# A nanobody against a metallo-beta-lactamase domain-containing protein, one change at a time

The starting design is a nanobody that sits against strands of a metallo-beta-lactamase domain-containing protein, reaching a neighboring helix and loops as well.

Starting nanobody: EVQLVESGGGLVQPGGSLRLSCAASGFSDFSISNIGWVRRAPGKGEELVAYIRINTGRTWYADSVKGRFTISADISKNTAYLQMNSLRVEDTAVYYCARSPLFTDDLDGYDYWGQGTLVTVSS

Target: MRRDPTVLFDNGSHKCLCFDSLVTGDGVQSNQFLIIDHDEYLLLDPGGDLTYTPLSLELSRHIPLQDLTYIFASHQDPDIIAALDKWLLHTRAQVICSKLWARFLPHLTAGYLSISHNLSVFERIIPLPDRGQSFRLGQCTLMAVPAHFLHSVGNFQLYDSVSRILFSGDMGASLVDDAAPVENFEAHMPSMECFHRRYMACNKACRLWAGMVREMNVAMIVPQHGRPFASPPVIKAFLDWIETLECGIDLMTQEDYRLPA

Here is the predicted structure of the unmutated complex.
């Protein structure tokens, strides 16, 4: 059964949509986000081959899909960007990604190059420097902000200055089948803790990220999976928690680096 | 090799007009670029005065030039233009053409730059 996207923000000229539950079968579910400002469109983390067909059909109900302006890849994982060749073939979109991945992503484009007879995908890929970049979509400002090592070595999040939503990718992701905003952070924390402790690189990365986010005037943090943080007390509680989190390499000792038996 | 070549600078009286051109070469698809005009006045820093997304014609202008300057592009010639009207002495600067893959007013987003063309406004 087709499900309408969740409307995260809509002021008439600027709209943020969330598409979920598009994967059938055993694949990892992830959210895809569409930002619309006037006549320009950004698709955030479009997913892999398991999501391409249902997502492209659903997007066509909301936008002229061939005129997609940008695809934003927060990082390189297959559930983020593995269907890149299909998006390049069927849209005019340029792909925004970390410069660390800009020469790796072309490995996903053999189908596009073969069918389109292009020799290079280079001008379809916009590499970002590690510091990030602000840019316009339609009449609004979006910001690619650093989230390196959270969890990818080249990781960006997207901040929308109109909705004041931080699309945080894996930061704040919860392993629940629920999209309702978090009301009690302490009760919610167990659904995030194991993932963050294993996948985020270290406390230092978390502290640097939290320091940046506190300065951004964020109204909502929307992860790639699970429940968003939509109130100042809950956002503060999440930032306080992540800032003190011991994770990744912090938790490892020589016991973890032993020859297997 | 990607190149941007400015032309059209010169000496003009206050109230006069000039049209700057930015000829681009070496892009496989110029239409997906954004072209900006940046000026550097004597003793001052860089100021982005206008930029255009080539394929849509969407424009942006700094407040200092809004209403007097018009940026445009001709995709078939791989060229962007800056029409400067009602020129003032304070518009005197070296004007650079610059390219960004993003539609942005952040100068750090501009990855290719021309050599500049001098505009002098004086009586």
């Amino acid at each position: 059964m087709r499900r309408d996207p969740t409307v995260l923000f809509d002021n008439g000229s600027h709209k943020c949509l969330c598409f979920d539950s598009l994967v059938t079968g055993d694949g990892v579910q992830s959210n895809q986000f569409l930002i619309i400002d006037h006549d320009e469109y950004l698709l955030l983390d479009p997913g892999g081959d398991l999501t391409y067909t249902p997502l492209s059909l659903e997007l066509s109900r909301h936008i002229p899909l061939q005129d997609l302006t940008y695809i934003f890849a927060s990082h390189q994982d297959p559930d983020i960007i593995a269907a890149l060749d299909k998006w390049l073939l069927h849209t005019r979109a340029q792909v925004i990604c970390s410069k660390l991945w800009a020469r790796f992503l072309p490995h996903l484009t053999a189908g596009y190059l073969s069918i389109s007879h292009n020799l290079s995908v280079f001008e379809r890929i916009i590499p970002l420097p590690d510091r990030g970049q602000s840019f316009r979509l339609g009449q609004c400002t979006l910001m690619a902000v650093p989230a390196h090592f959270l969890h990818s070595v080249g990781n960006f999040q997207l901040y929308d200055s109109v909705s004041r939503i931080l699309f945080s990718g894996d930061m704040g992701a919860s392993l629940v089948d629920d999209a309702a905003p978090v009301e009690n952070f302490e009760a919610h924390m167990p659904s995030m803790e194991c993932f963050h402790r294993r996948y985020m690189a270290c406390n230092k990365a978390c502290r640097l990220w939290a320091g940046m986010v506190r300065e951004m005037n964020v109204a909502m943090i929307v992860p790639q999976h699970g429940r968003p943080f939509a109130s100042p007390p809950v956002i503060k509680a999440f930032l306080d928690w992540i800032e003190t989190l011991e994770c990744g390499i912090d938790l490892m000792t020589q016991e973890d680096y032993r020859l297997p038996a | 090799e990607v190149q941007l070549v400015e032309s059209g600078g010169g000496l003009v009286q206050p109230g006069g007009s000039l049209r700057l051109s930015c000829a681009a070469s070496g892009f496989s698809d110029f239409s997906i670029s954004n072209i900006g005009w940046v000026r550097r006045a004597p003793g001052k820093g860089e100021e982005l005065v206008a930029y255009i997304r080539i394929n849509t014609g969407r424009t942006w202008y700094a407040d200092s030039v809004k209403g007097r300057f018009t940026i445009s592009a001709d995709i078939s010639k791989n060229t962007a233009y800056l029409q400067m009207n009602s020129l003032r002495v304070e518009d005197t600067a070296v004007y650079y053409c610059a390219r960004s893959p993003l539609f942005t007013d952040d100068l750090d987003g501009y990855d290719y730059w021309g050599q500049g063309t001098l505009v002098t406004v004086s009586s």

All structures and outcomes here are computed rather than measured. Numbering is sequential along each chain and follows no antibody scheme.

CDR3 supplies most of the interface. Its L102 nestles among target Y70, I96, I126, Q133 and F135, while F103 and T104 hydrogen bond to the backbone of a target strand. Binder D105 pairs with target R136, and binder D106 and D108 with target R131. From CDR2, R53 reaches target Q94 and R58 meets target D39 and E40, while CDR1 rests around target E123.

## R to L at position 53

Predicted affinity falls sharply relative to the starting design. R53 in CDR2 hydrogen bonds to target Q94, which a leucine side chain cannot do, and the mutant has no reliable modelled placement. The site probably needs a long polar side chain, and the start remains the working design.

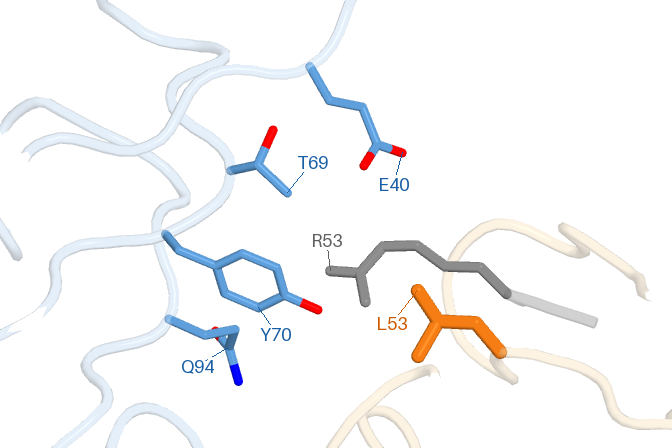
R to L at position 53, with the old side chain in gray, the new one in orange, and target E40, T69, Y70 and Q94 in blue. Only one of the repeated predictions is pictured each time, with dashes for its possible hydrogen bonds; the text follows the consensus of the predictions, so the two can differ.

## I to V at position 32

This change seems to leave predicted complex formation about where it was. I32 in CDR1 leans on target Q94 and E123, whereas valine, one carbon smaller, only grazes them. That bit of packing apparently contributes little, and the working design keeps isoleucine.

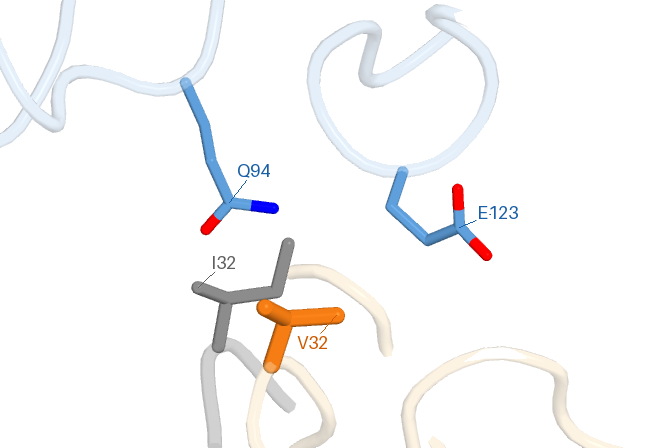
I to V at position 32, beside target Q94 and E123.

## R to H at position 53

This mutant looks like a long step backward in the prediction. The bond from binder R53 to target Q94 gives way to a complex too uncertain to interpret. Histidine can hydrogen bond, so taken with the leucine result, this suggests that arginine's reach or positive charge is what matters.

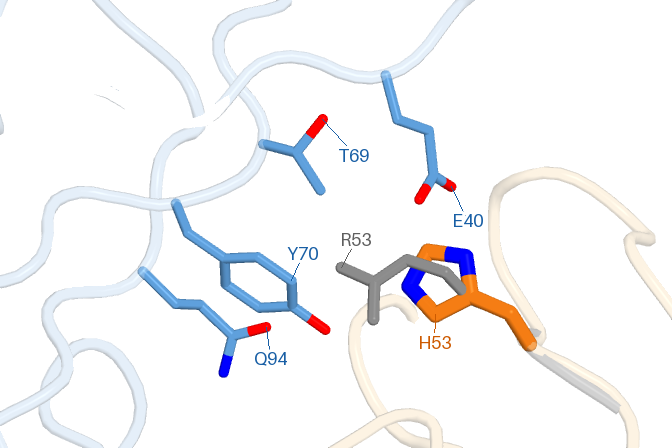
R to H at position 53, laid onto the earlier design's pose, with target E40, T69, Y70 and Q94.

## D to E at position 106

Glutamate here appears to impair modelled binding. D106 in CDR3 forms a salt bridge with target R131, and although the mutant keeps the charge, it does not dock convincingly. My inference is that the extra methylene puts the carboxylate in a less useful place.

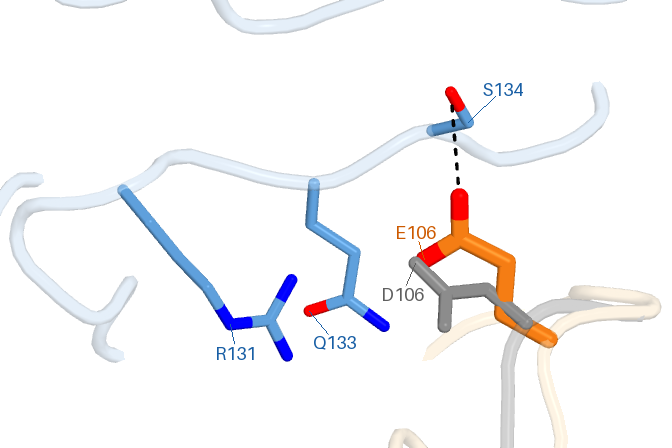
D to E at position 106, near target R131, Q133 and S134.

## D to E at position 108

Computed affinity stays about level with the working design. Like the aspartate, binder E108 lies against target R131 and forms a salt bridge with it. Elsewhere, binder D29 comes close to the like-charged target E123. This position seems more forgiving of length than 106, but with nothing gained, aspartate stays.

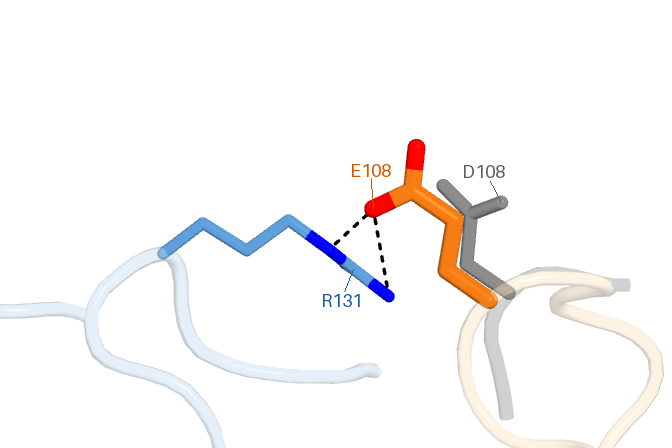
D to E at position 108, with target R131.

## L to F at position 102

Relative to the working design, phenylalanine is predicted to disfavor complex formation. Binder L102 fits among target Y70, I96, I126, Q133 and F135, a largely hydrophobic patch. The mutant gives no trustworthy contacts to compare, but a larger, flat ring plausibly fits that space less well than a branched chain.

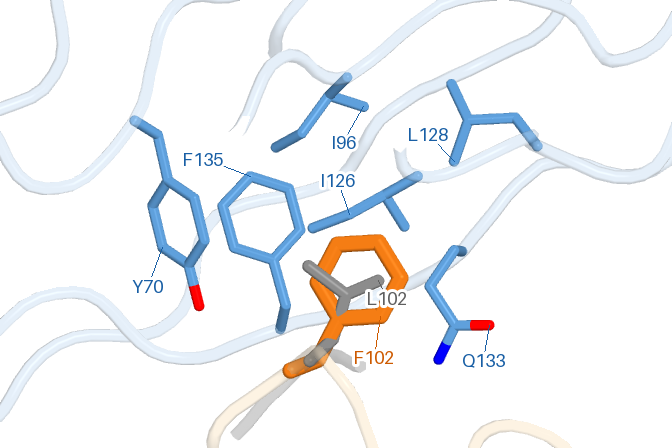
L to F at position 102, among target Y70, I96, I126, L128, Q133 and F135.

## L to N at position 102

Honestly, this mutant looks like a major setback for predicted binding. Leucine's packing around target I96, I126 and F135 is replaced by no well-defined arrangement. Asparagine is similar in size but polar, and burying its amide there is probably costly. Together, the two substitutions suggest that hydrophobicity matters most, followed by shape.

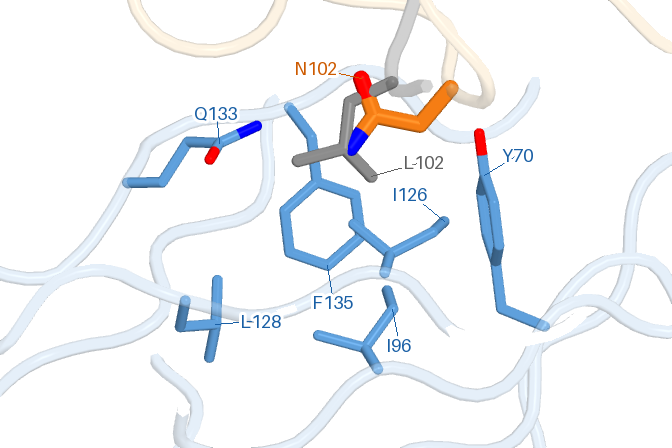
L to N at position 102, among target Y70, I96, I126, L128, Q133 and F135.

## T to F at position 104

This change appears to impair computed binding severely. Binder T104 hydrogen bonds to the backbone of target S134 and rests on F135, while the mutant cannot be placed with confidence. Phenylalanine both removes the hydroxyl and adds bulk, and either could spoil the close approach to the strand.

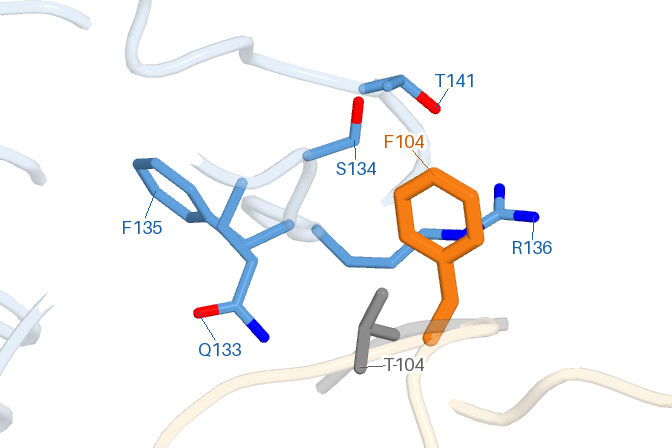
T to F at position 104, with target Q133, S134, F135 and R136.

## G to A at position 109

Predicted affinity rises, and this mutant becomes the working design. G109 in CDR3 only brushes target R131 and Q133, and alanine just brushes Q133, so direct contact explains little. Nearby, binder D106 gains a hydrogen bond to target Q133, while binder D108 loses its packing against target R131. The methyl group may act indirectly, by restricting the loop's conformation.

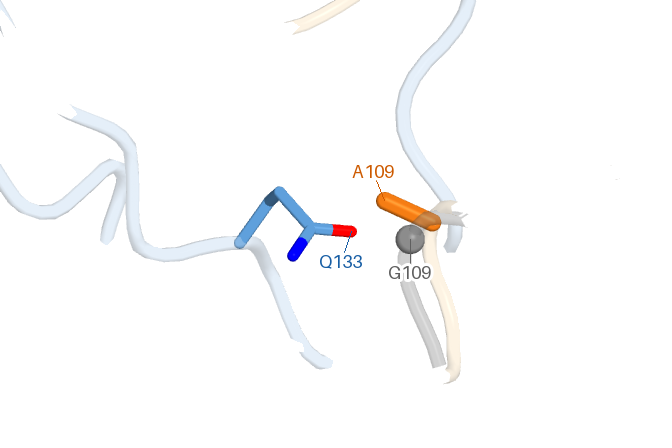
G to A at position 109, beside target Q133.

## P to Y at position 101

Against the new working design, tyrosine seems to strongly disfavor the modelled complex. P101 in CDR3 sits against target I126, and with tyrosine no dependable binding arrangement emerges. A rigid, bulky ring may be hard to accommodate right beside binder L102.

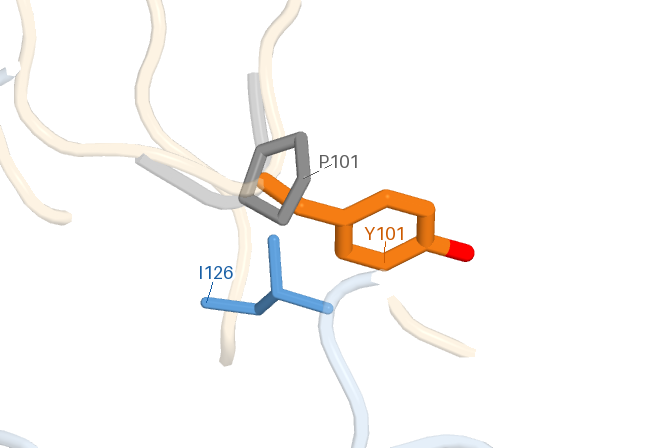
P to Y at position 101, beside target I126.

## D to T at position 106

In the prediction, this mutant looks like a step backward. Binder D106 hydrogen bonds to target Q133 in the working design, whereas threonine merely touches it. Binder R58 also loses its packing against target E40. Since glutamate fares poorly too, the position seems to prefer a carboxylate on a short side chain.

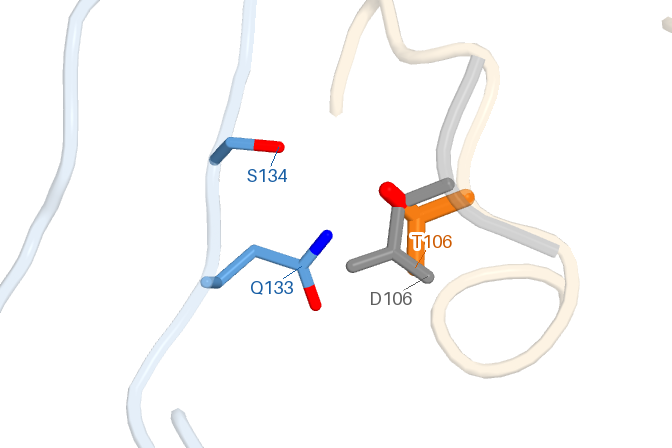
D to T at position 106, with target Q133 and S134.

## P to R at position 101

Arginine appears to improve predicted binding, and it joins A109 in the working design. Binder R101 keeps proline's contact with target I126 and adds hydrogen bonds to target Q94 and the backbone of E123 and I125. Unlike tyrosine, it offers a flexible stalk tipped with several donors, which probably suits these acceptors.

The rest of the interface adjusts. Target R136 picks up a hydrogen bond from binder Y51 and regains its salt bridge with binder D105. Binder S28 and D29 lose their backbone hydrogen bonds to target E123, and binder D106 loses its bond to target Q133.

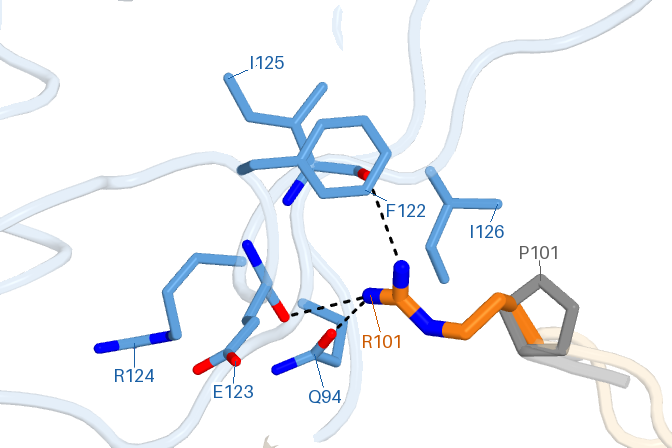
P to R at position 101, with target Q94, F122, E123, R124, I125 and I126.

## A to Y at position 109

Expected affinity falls steeply relative to the working design. Where alanine hardly reaches target Q133, tyrosine presses against it. However, binder Y51 loses its hydrogen bond to target R136, and binder R101 trades its bond to target Q94 for one to the backbone of F122. The ring seems to displace more useful contacts, so alanine stays.

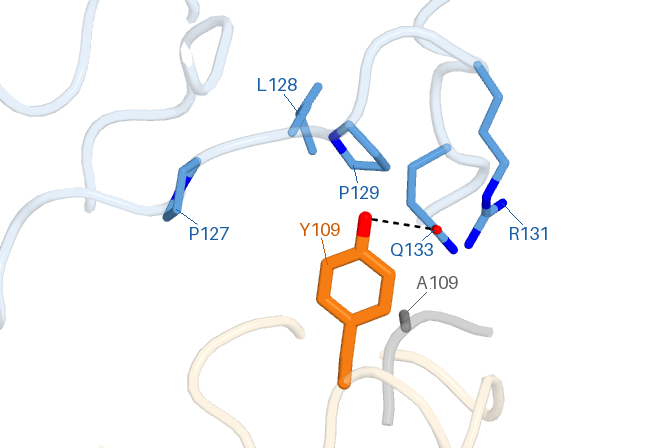
A to Y at position 109, near target P127, L128, P129, R131 and Q133.

## F to Y at position 103

The added hydroxyl is predicted to disfavor complex formation. In this CDR3 position, both residues lie against target R136 and pair with it backbone to backbone, so the local contacts do not explain the result. Binder R101 does lose its hydrogen bond to target Q94, which may reflect a small shift of the loop.

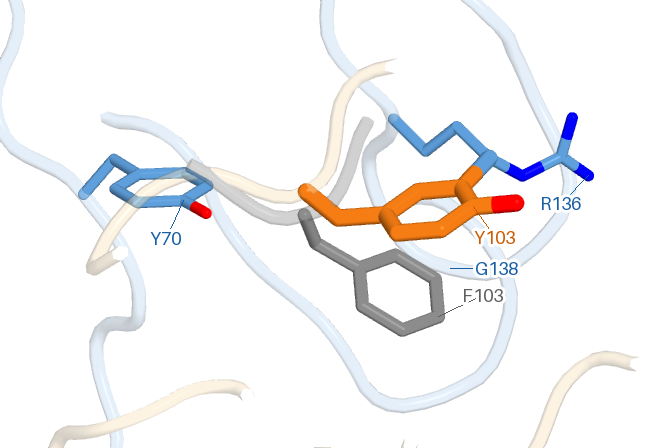
F to Y at position 103, with target Y70, R136 and G138.

## R to Y at position 58

This mutant looks like a loss for modelled binding. R58 in CDR2 forms salt bridges with target D39 and E40, while tyrosine offers a hydrogen bond to D39 and packing against G138 and Q139. Elsewhere, binder D29 and S31 engage target R92, and binder R53 settles against target E40. In exchange, binder I32 loses its contact with target E123, and binder Y51 and W60 lose theirs with target R136. The new contacts apparently cannot make up for these losses and the missing positive charge.

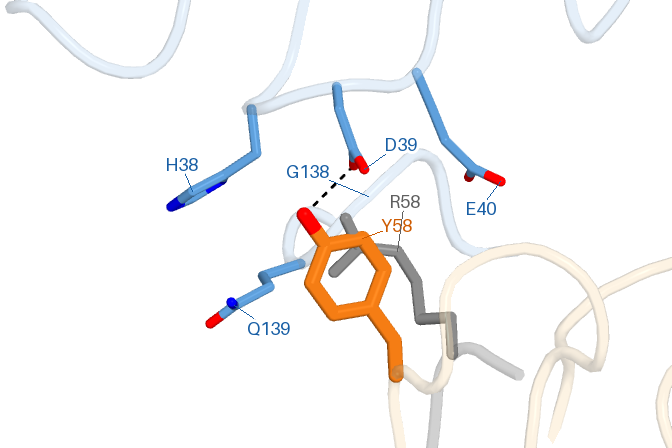
R to Y at position 58, near target H38, D39, E40, G138 and Q139.

## N to R at position 55

This change appears to improve computed binding, and it is carried forward. N55 in CDR2 has no consistent target contact, and arginine ends up near target R92, a like-charge approach that would ordinarily be unfavorable. Binder R101 gains packing against target E123, which may help, but the contacts do not really account for the improvement.

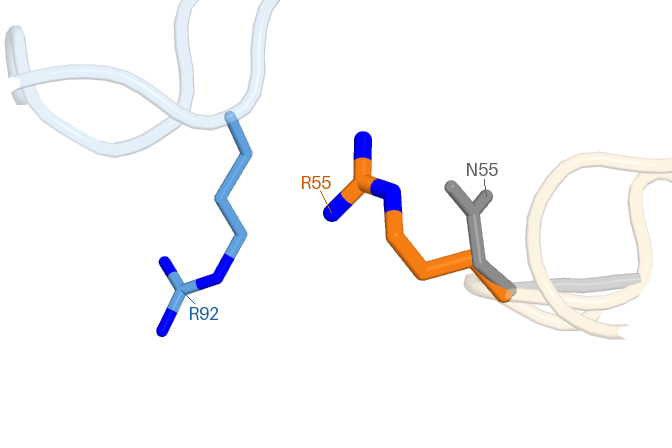
N to R at position 55, beside target R92.

## The final design and what the target wants

The best design combines G to A at position 109, P to R at position 101 and N to R at position 55. It is predicted to bind far better than the start, with a confidently modelled interface.

Final nanobody: EVQLVESGGGLVQPGGSLRLSCAASGFSDFSISNIGWVRRAPGKGEELVAYIRIRTGRTWYADSVKGRFTISADISKNTAYLQMNSLRVEDTAVYYCARSRLFTDDLDAYDYWGQGTLVTVSS

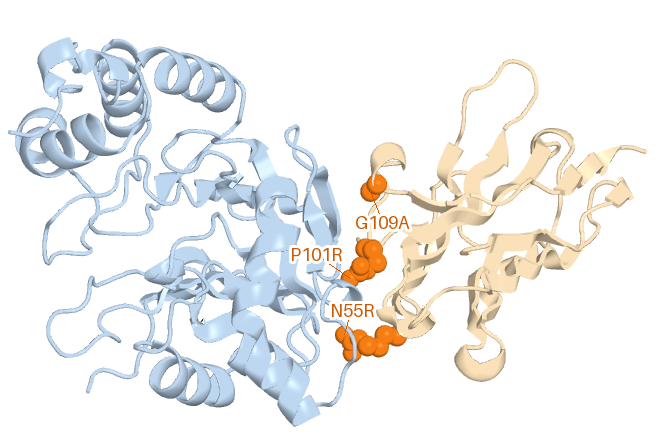
The whole final complex, with the target in pale blue, the binder in pale orange and the side chains that differ from the start as orange spheres.

The predictions favor a CDR3 closely fitted to the target's strands. It needs leucine at 102 in the hydrophobic patch, phenylalanine at 103 against target R136, and a small hydroxyl-bearing threonine at 104 for the backbone of target S134. Arginine at 101 extends the hydrogen bonding to target Q94 and E123. Acidic binder residues at 105, 106 and 108 answer target R136 and R131, with aspartate preferred at 106 and either acid tolerated at 108. At 109, alanine does better than glycine or tyrosine.

In CDR2, the predictions favor long, positive side chains. Binder R58 pairs with target D39 and E40, and binder R53 ends up engaging target E40 and Y70. Arginine is also favored at 55, for unclear reasons, while position 32 in CDR1 accepts isoleucine or valine.

The predictions argue against the aromatic replacements tried at binder positions 58, 101, 102, 104 and 109, against added polarity at 102 or 103, and against giving up the arginines at 53 and 58.